# Reviewing nanobody mutations against a Streptomyces ROK family protein

The starting nanobody covered a helix, a loop with a short helical turn, and the strand that follows them on a ROK family protein from Streptomyces. The binder had 121 residues, numbered here sequentially rather than by an antibody scheme.

Target sequence: MPNDLVAALDIGGTKIAGALVDGGGGLLTRVQRPTPAREDATRMSAAVDAVLRELTEAPAWTRVAAVGIGSAGPV

Starting binder: EVQLVESGGGLVQAGGSLRLSCAASGRSISDANMGWFRQAPGKERTFVARITGRTGTTYYADSVKGRFTISRDNAKNTVYLQMNSLKPEDTAIYYCAAKVLDPGFKIKDYWGQGTQVTVSS

Predicted starting complex, target first:
Amino acid sequence: MPNDLVAALDIGGTKIAGALVDGGGGLLTRVQRPTPAREDATRMSAAVDAVLRELTEAPAWTRVAAVGIGSAGPV
Amino acid sequence: EVQLVESGGGLVQAGGSLRLSCAASGRSISDANMGWFRQAPGKERTFVARITGRTGTTYYADSVKGRFTISRDNAKNTVYLQMNSLKPEDTAIYYCAAKVLDPGFKIKDYWGQGTQVTVSS
């Protein structure tokens, strides 16, 4: 089995969710922040960056090969 | 665009110590996830230690916990691996690695050339 992971982001109207996802679709690390209350591009970019930076601190980050943006699952 | 150069390897008796250095050039490593990996003859490269970019949190392989310490000196753009209480099982080529998240959500991995550590019994 490949040990590569993907960092998956789901940018929703109320929440920005991030996770590290394995080859079988399993989630290893989850991070969630509120979507900014008065959205503009700067605040949205900062919130996405904050989720990503938190994911980079996880133990499994060394296995991450790619970042994907889209719907991440159960929300 | 990032070059990593390891140094400090050599021959040492069991129970001894070595300090490995990984000098980076081409960009600052102050916010990069930096790590050490090792490869023994005929074996896969394995994780040894990592220091995270934002908080400086450290992680270690179980086989080296309590004996090895990873650290970073941002002023010298350098990462270190202090290796104490060395065992023959620690004999390997040690590689420095950087994982960088670039703009546009691009992940880039950089590797050094490796430095040989040999622990005699």
């Amino acid at each position: 089995m490949p040990n590569d992971l993907v960092a998956a982001l789901d940018i929703g109207g109320t929440k920005i969710a991030g996770a590290l996802v394995d080859g079988g679709g399993g989630l290893l690390t989850r991070v969630q922040r509120p979507t900014p209350a008065r959205e503009d591009a700067t605040r949205m970019s900062a919130a996405v960056d904050a989720v990503l930076r938190e994911l980079t601190e996880a133990p499994a980050w060394t296995r991450v090969a790619a970042v994907g943006i889209g719907s991440a699952g159960p929300v | 665009e990032v070059q990593l150069v390891e140094s400090g390897g050599g021959l040492v008796q069991a129970g001894g110590s070595l300090r490995l250095s990984c000098a980076a050039s081409g960009r600052s490593i102050s916010d990069a996830n930096m790590g050490w990996f090792r490869q023994a003859p005929g074996k896969e490269r394995t994780f040894v230690a990592r220091i995270t970019g934002r908080t400086g949190t450290t992680y270690y392989a179980d086989s080296v916990k309590g004996r090895f310490t990873i650290s970073r000196d941002n002023a010298k753009n350098t990462v270190y691996l202090q290796m104490n209480s060395l065992k023959p099982e620690d004999t390997a080529i040690y590689y420095c690695a950087a994982k960088v998240l670039d703009p546009g959500f691009k992940i880039k991995d950089y590797w050094g050339q490796g430095t040989q550590v040999t622990v005699s019994s």

The binder's CDR2 lay mostly against target Glu57 and its neighbours, while CDR3 covered a largely nonpolar patch including target Leu52, Trp61 and Val67. All structures and outcomes below were computed, and none was confirmed by experiment. Each step mutated the working design, meaning the best binder up to that point.

## 1. Leu101Lys

Leu101, in the binder's CDR3, rested against target Leu52. Benchmarked against the working design, the Leu101Lys variant ranked far lower for predicted binding and was dropped. No reliable pose emerged, so its contacts were unknown. A charged amine may have been costly beside this nonpolar surface.

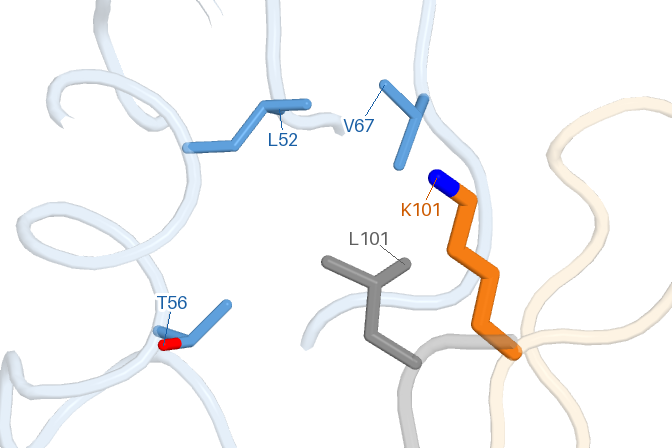
Leu101Lys near target Leu52, Thr56 and Val67, with the old side chain gray, the new one orange and the target's residues blue. Each close-up shows one of several predicted models, with close polar atoms joined by dashes; some don't hold up in repeat predictions, and the text doesn't count them.

## 2. Gly53Pro + Tyr59Trp

In CDR2, Gly53 grazed target Glu57, while Tyr59 hydrogen-bonded to that residue's backbone and packed against target Ala58 and Pro59. The predicted effect on binding was about neutral, and the working design stood.

Pro53 only brushed the target, and Trp59 kept just the Pro59 contact. Binder Arg50 also reached target Pro59 but lost its bond to the Thr56 backbone. The tyrosine's hydrogen bond appeared dispensable, at least with another aromatic ring in its place.

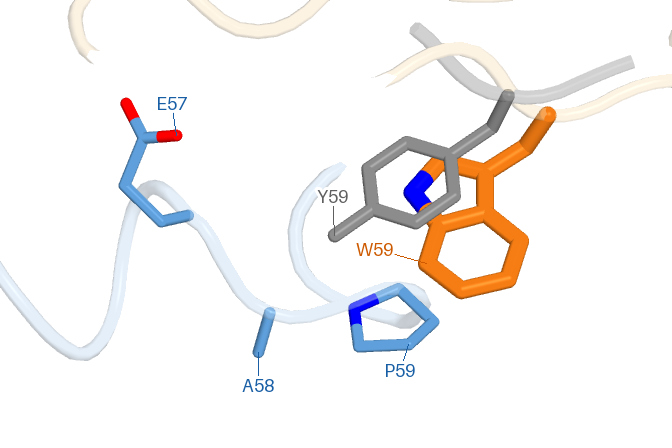
Tyr59Trp beside target Glu57, Ala58 and Pro59.

## 3. Thr52Asp + Ile107Phe

Thr52 of CDR2 hydrogen-bonded to target Glu57, and Ile107 of CDR3 nestled against target Trp61 and Val64 through Val67. The variant was predicted to lose much of its affinity and was set aside.

It could not be placed with confidence. Aspartate may have repelled Glu57, or phenylalanine may have overfilled the isoleucine's site; the pair did not separate these possibilities.

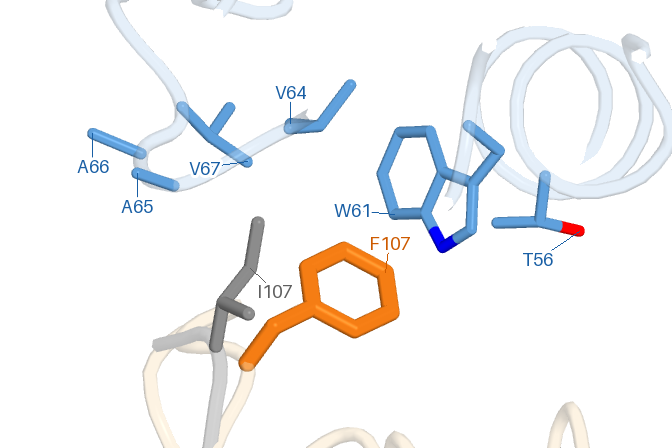
Ile107Phe laid onto the earlier pose, among target Trp61, Val64, Ala65, Ala66 and Val67.

## 4. Lys99Ser

Lys99 of CDR3 lay along target Trp61 and Thr62 and hydrogen-bonded to the Val64 backbone. With serine there, the modelled hold on the target was far looser, so lysine stayed. No dependable complex was found. Serine was probably too short to cover the tryptophan and reach the backbone beyond it.

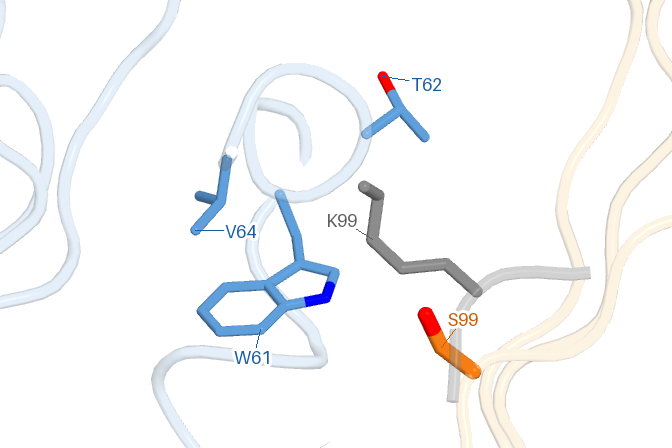
Lys99Ser beside target Trp61, Thr62 and Val64.

## 5. Arg50Ser + Arg54Ser

In CDR2, Arg50 hydrogen-bonded to the backbone of target Thr56, Ala58 and Pro59 and touched Thr62. Arg54 made a backbone hydrogen bond with target Glu57 but sat near the like charge of target Arg53. After both mutations, the binder showed rough parity in predicted affinity, and neither was kept.

Ser50 scarcely reached target Thr62, while Ser54 preserved the bond to Glu57. Either the Arg50 bonds contributed little, or relief of charge repulsion offset their loss.

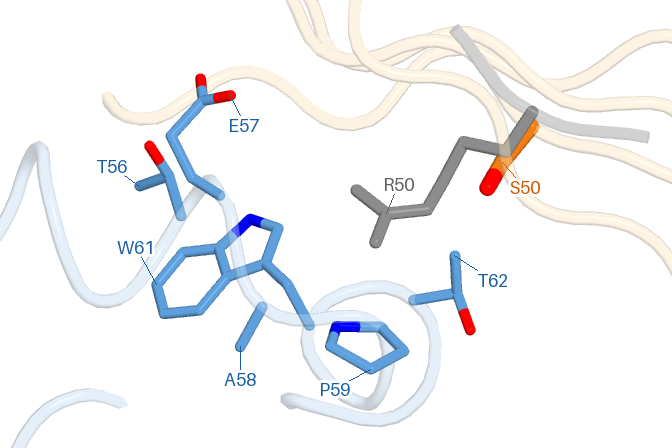
Arg50Ser near target Thr56, Ala58, Pro59 and Thr62.

## 6. Thr55Ser + Lys99Asp

Thr55 of CDR2 held target Glu57 through packing and hydrogen bonds, and Lys99 spanned target Trp61, Thr62 and Val64. The mutations rendered the binder far less potent in predicted binding and were discarded.

The pose was unresolved. Given step 4, replacing the lysine with a short acid could have sufficed, leaving the effect of Ser55 unknown.

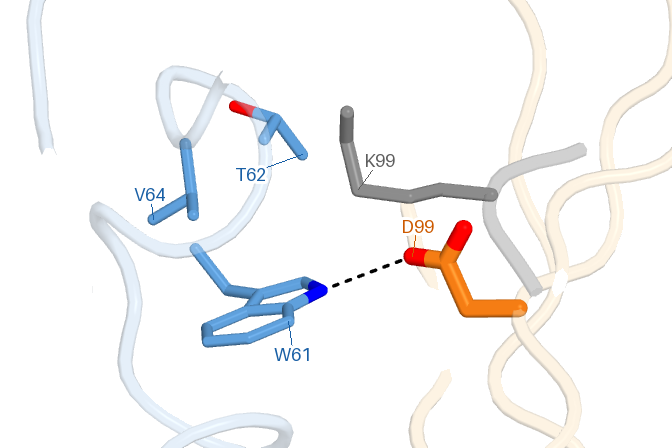
Lys99Asp beside target Trp61, Thr62 and Val64.

## 7. Arg50Phe + Arg54Leu

Arg50 still bonded to the target backbone around Ala58, and Arg54 still lay between target Arg53 and Glu57. This variant ranked higher for predicted binding and became the working design.

Phe50 gave up the hydrogen bonds and packed against target Thr62. Leu54 retained the arginine's contacts without its charge. Elsewhere, binder Phe37 met target Met1, and binder Lys99 and Asp109 bonded to target Asn3. Since serines at the same positions had been neutral, nonpolar packing or the added contacts probably mattered more than charge removal alone.

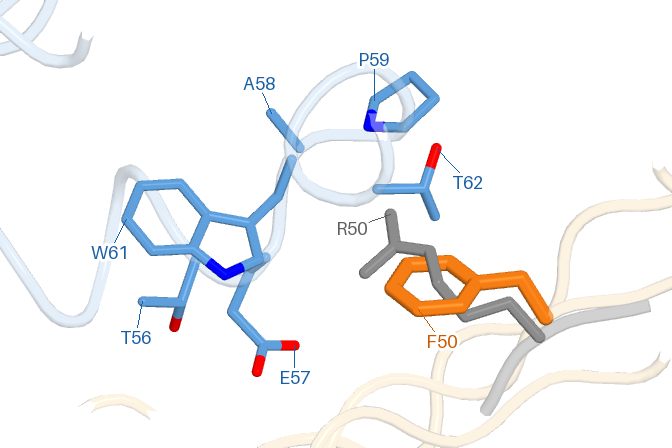
Arg50Phe near target Thr56, Pro59, Trp61 and Thr62.

## 8. Tyr59Leu + Phe105Leu

Tyr59 covered target Glu57 through Pro59, and Phe105 of CDR3 lay against target Val48, Leu52, Val67 and Ile69. The computed effect was strongly unfavorable for binding, and both residues stayed as they were.

No convincing pose was obtained. The smaller leucines may have left either surface poorly covered.

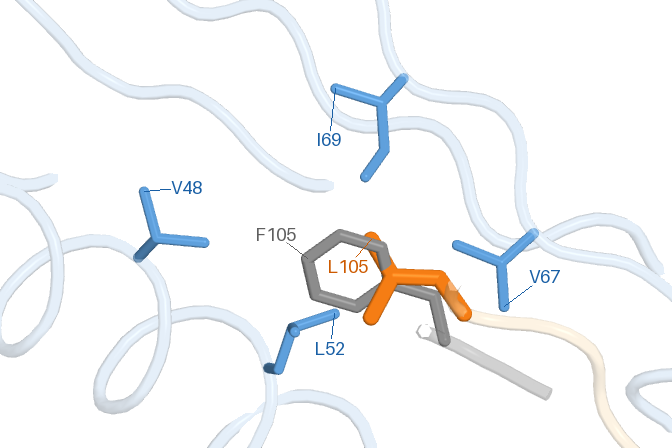
Phe105Leu among target Val48, Leu52, Val67 and Ile69.

## 9. Leu54Ser + Thr55Gly

Leu54 touched target Arg53, and both it and Thr55 packed and hydrogen-bonded against target Glu57. The variant lost much of its predicted affinity and was not retained.

Its contacts could not be assigned. Ser54 had been tolerated in step 5, albeit in another background, so suspicion fell on Gly55, which removed a hydroxyl and could have loosened the loop.

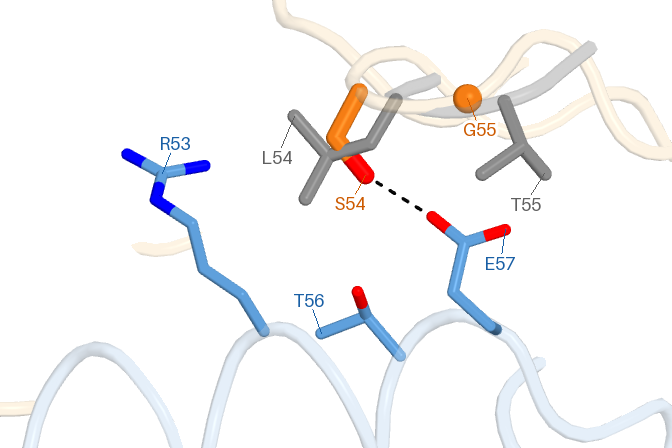
Leu54Ser + Thr55Gly beside target Arg53, Thr56 and Glu57.

## 10. Phe105Arg

Phe105 made only nonpolar contacts, with target Val48, Leu52, Val67 and Ile69. Judged against the working design, the Phe105Arg variant had a firmer predicted hold, and it was carried forward.

Arg105 still packed against target Val48, Leu52 and Ile69, while adding a salt bridge to Asp49 and hydrogen bonds to the side chain and backbone of Ser45. Its long stem apparently served the nonpolar patch while its charged tip reached the polar rim.

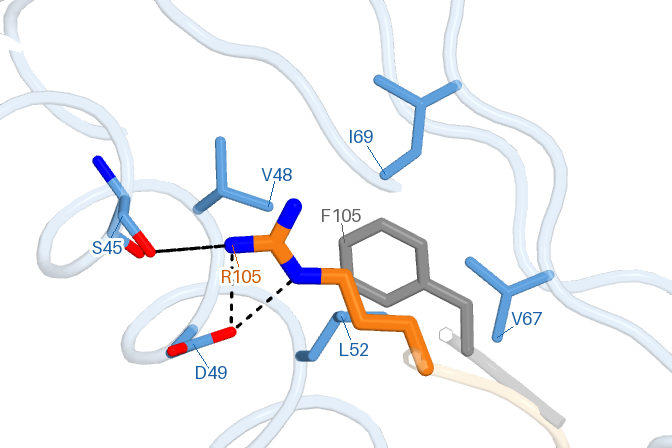
Phe105Arg near target Ser45, Val48, Asp49, Leu52 and Ile69.

## 11. Leu54Arg + Lys108Asn

Leu54 rested against target Arg53 and Glu57, whereas Lys108 of CDR3 had no persistent target contact. Predicted affinity was about level with the working design, which was left unchanged.

Arg54 kept the backbone bond to target Glu57 but again approached the charge of Arg53, and Asn108 remained off the interface. Binder Thr55 lost a backbone bond to Glu57, and Arg105 picked up target Val67. Leucine thus seemed inessential at position 54, pointing tentatively to Phe50 for the gain in step 7.

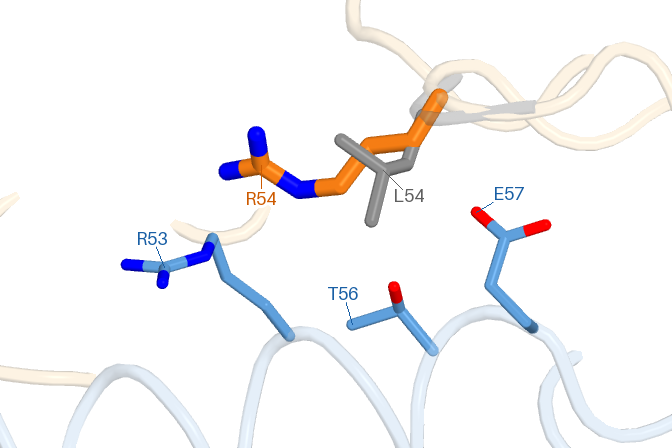
Leu54Arg beside target Arg53, Thr56 and Glu57.

## 12. Arg105Gly + Ile107Ser

Arg105 linked target Ser45 and Asp49 to the nonpolar patch, and Ile107 sat between target Trp61 and the strand. The mutations left the binder far weaker in predicted binding and were rejected.

No trustworthy pose remained. Together they stripped CDR3 of a salt bridge and much of its packing surface, plausibly explaining the loss.

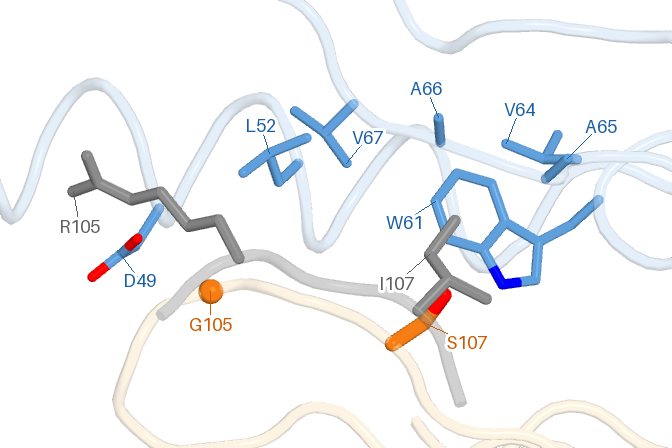
Arg105Gly + Ile107Ser laid onto the earlier pose, near target Asp49, Leu52, Trp61 and Val67.

## 13. Asn33Ile + Phe50Gly

Asn33 of CDR1 bonded to the backbone of target Thr56 and touched Trp61, while Phe50 now packed against target Trp61 and Thr62. The variant ranked far lower for predicted binding and was dropped.

Ile33 packed against Thr56 and Trp61 without the hydrogen bond, and Gly50 made no steady contact. Losing the ring may have exposed Trp61, although a small residue at 50 had been tolerated in step 5, so crowding by Ile33 was also possible.

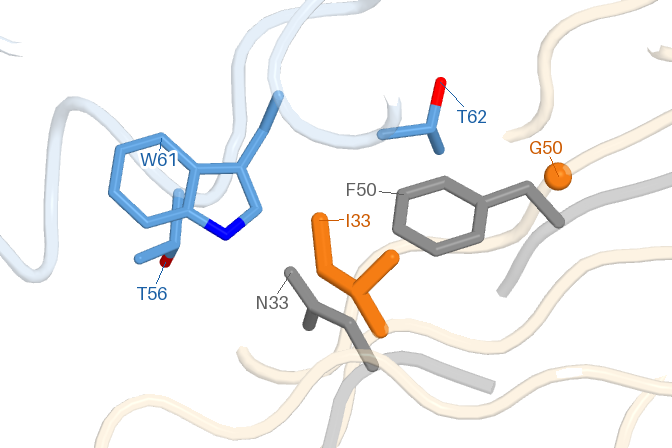
Asn33Ile + Phe50Gly beside target Thr56, Trp61 and Thr62.

## 14. Lys99Val + Leu101Tyr

Lys99 bonded to target Asn3 and the Val64 backbone while lying across Trp61 and Thr62; Leu101 touched target Leu52. The predicted effect was highly unfavorable, and neither mutation was kept.

The placement was uncertain. Valine could supply neither lysine's reach nor its hydrogen bonds, which may have masked any effect of Tyr101.

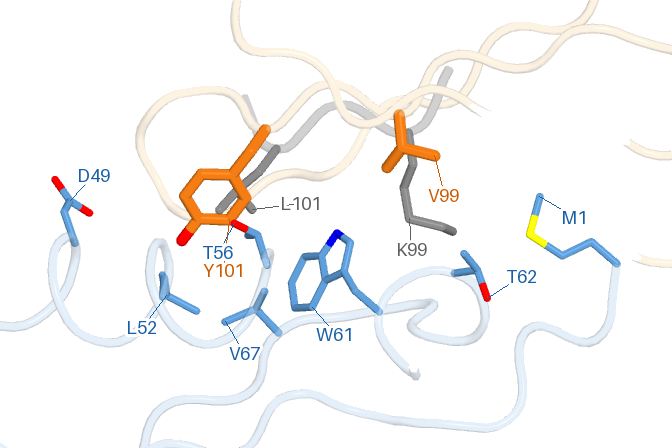
Lys99Val + Leu101Tyr laid onto the earlier pose, near target Leu52, Trp61 and Thr62.

## 15. Asn33Ala + Leu54Arg

Asn33 contacted the target's Thr56 backbone and Trp61, and Leu54 lay against target Arg53 and Glu57. The variant gained predicted affinity and became the working design.

Ala33 only grazed Trp61, and Arg54 kept just the backbone bond to Glu57, with no close approach to Arg53. Binder Lys99 added a bond to the target's Thr62 backbone, while Leu101 eased away from target Leu52. Restoring Arg54 had not helped in step 11, so the smaller Ala33 may have let the binder settle differently. The contacts did not fully explain the gain.

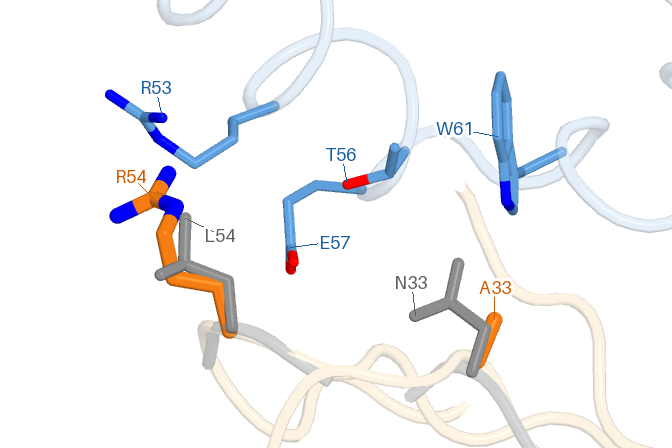
Asn33Ala + Leu54Arg near target Arg53, Thr56, Glu57 and Trp61.

## 16. Phe50Leu + Tyr59Ile

Phe50 covered target Trp61 and Thr62, and Tyr59 lay along target Glu57 through Pro59. The variant's modelled hold was much looser, so both aromatics stayed.

No confident binding mode was found. As in step 8, an aliphatic residue at 59 accompanied a large loss, whereas tryptophan had been tolerated. That suggested a preference for a ring against target Pro59, though position 59 was never mutated alone.

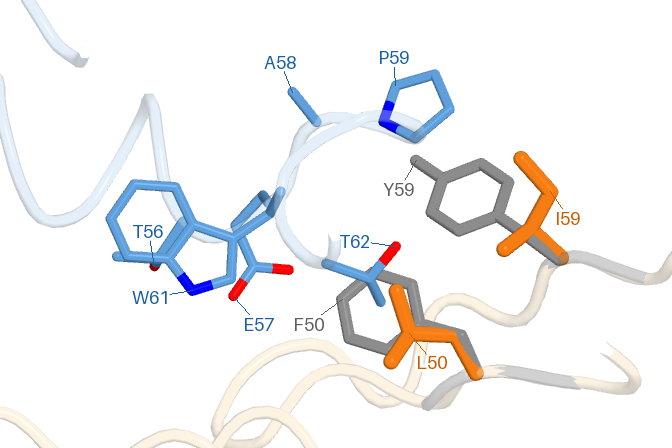
Phe50Leu + Tyr59Ile laid onto the earlier pose, near target Glu57, Pro59, Trp61 and Thr62.

## 17. Lys99Val + Ile107Leu

Lys99 bonded to target Asn3 and the backbone of Thr62 and Val64, and Ile107 packed against target Trp61 and Val64 through Val67. After these mutations, the binder showed a large loss in predicted affinity, and they were discarded.

The pose was again unreliable. Every replacement of Lys99 had fared badly, so this result said little about Leu107.

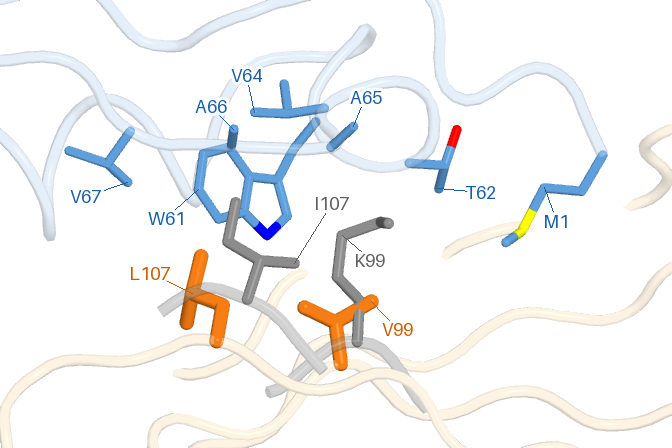
Lys99Val + Ile107Leu laid onto the earlier pose, near target Trp61, Thr62, Val64 and Val67.

## 18. Asp109Trp

Asp109 of CDR3 touched target Met1 and hydrogen-bonded to Asn3. Tryptophan rendered the binder far less potent in predicted binding and was not adopted.

Trp109 merely skimmed target Thr62. Binder Lys99 lost its bond to Asn3, and binder Trp111 lost contact with Met1. A new bond from Lys99 to the target's Trp61 backbone and renewed packing of Leu101 against target Leu52 did not compensate. The bulky ring probably disrupted the network holding the target's N-terminus.

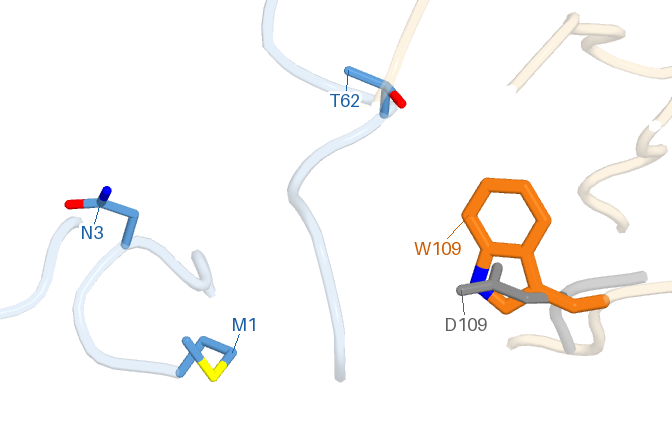
Asp109Trp near target Met1, Asn3 and Thr62.

## 19. Leu101Phe + Asp109Ser

Leu101 only brushed target Leu52, Thr56 and Val67, while Asp109 engaged target Met1 and Asn3. The variant ranked far lower for predicted binding, and the working design stood.

It yielded no dependable pose. Serine may have weakened the N-terminal contacts, or phenylalanine may have crowded the target helix.

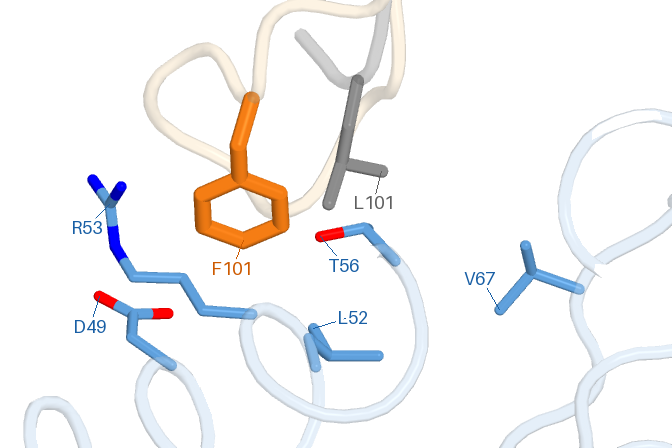
Leu101Phe near target Leu52, Thr56 and Val67.

## The best design and what the target favored

The best design came from step 15 and differed from the start by Asn33Ala + Arg50Phe + Phe105Arg, with position 54 back to arginine. It ranked far above the starting binder for predicted binding, and its modelled interface was moderately confident.

Final binder: EVQLVESGGGLVQAGGSLRLSCAASGRSISDAAMGWFRQAPGKERTFVAFITGRTGTTYYADSVKGRFTISRDNAKNTVYLQMNSLKPEDTAIYYCAAKVLDPGRKIKDYWGQGTQVTVSS

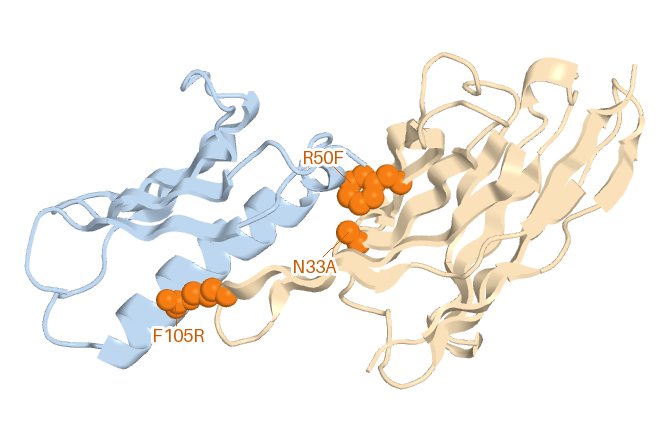
The whole final complex, with the target pale blue, the binder pale orange and the side chains that differ from the start as orange spheres.

The predictions favored a long, positively charged residue at binder position 105, able to cross target Val48 and Leu52 and reach Asp49 and Ser45. They also favored Lys99 bonding to the target backbone near Trp61, and Asp109 joining it at target Asn3. Single mutations supported each of these.

Paired mutations gave less certain support to aromatic rings at binder positions 50 and 59, a small residue at 33, isoleucine at 107 against the target strand, and threonines at 52 and 55 around target Glu57. Position 54 seemed permissive, probably because its hydrogen bond ran through the backbone.

The predictions argued against shortening Lys99, placing lysine at 101 or putting a bulky ring at 109. More tentatively, they disfavored an acid facing target Glu57, glycine at 55, aliphatic residues at 59, and trimming the side chains at 105 and 107.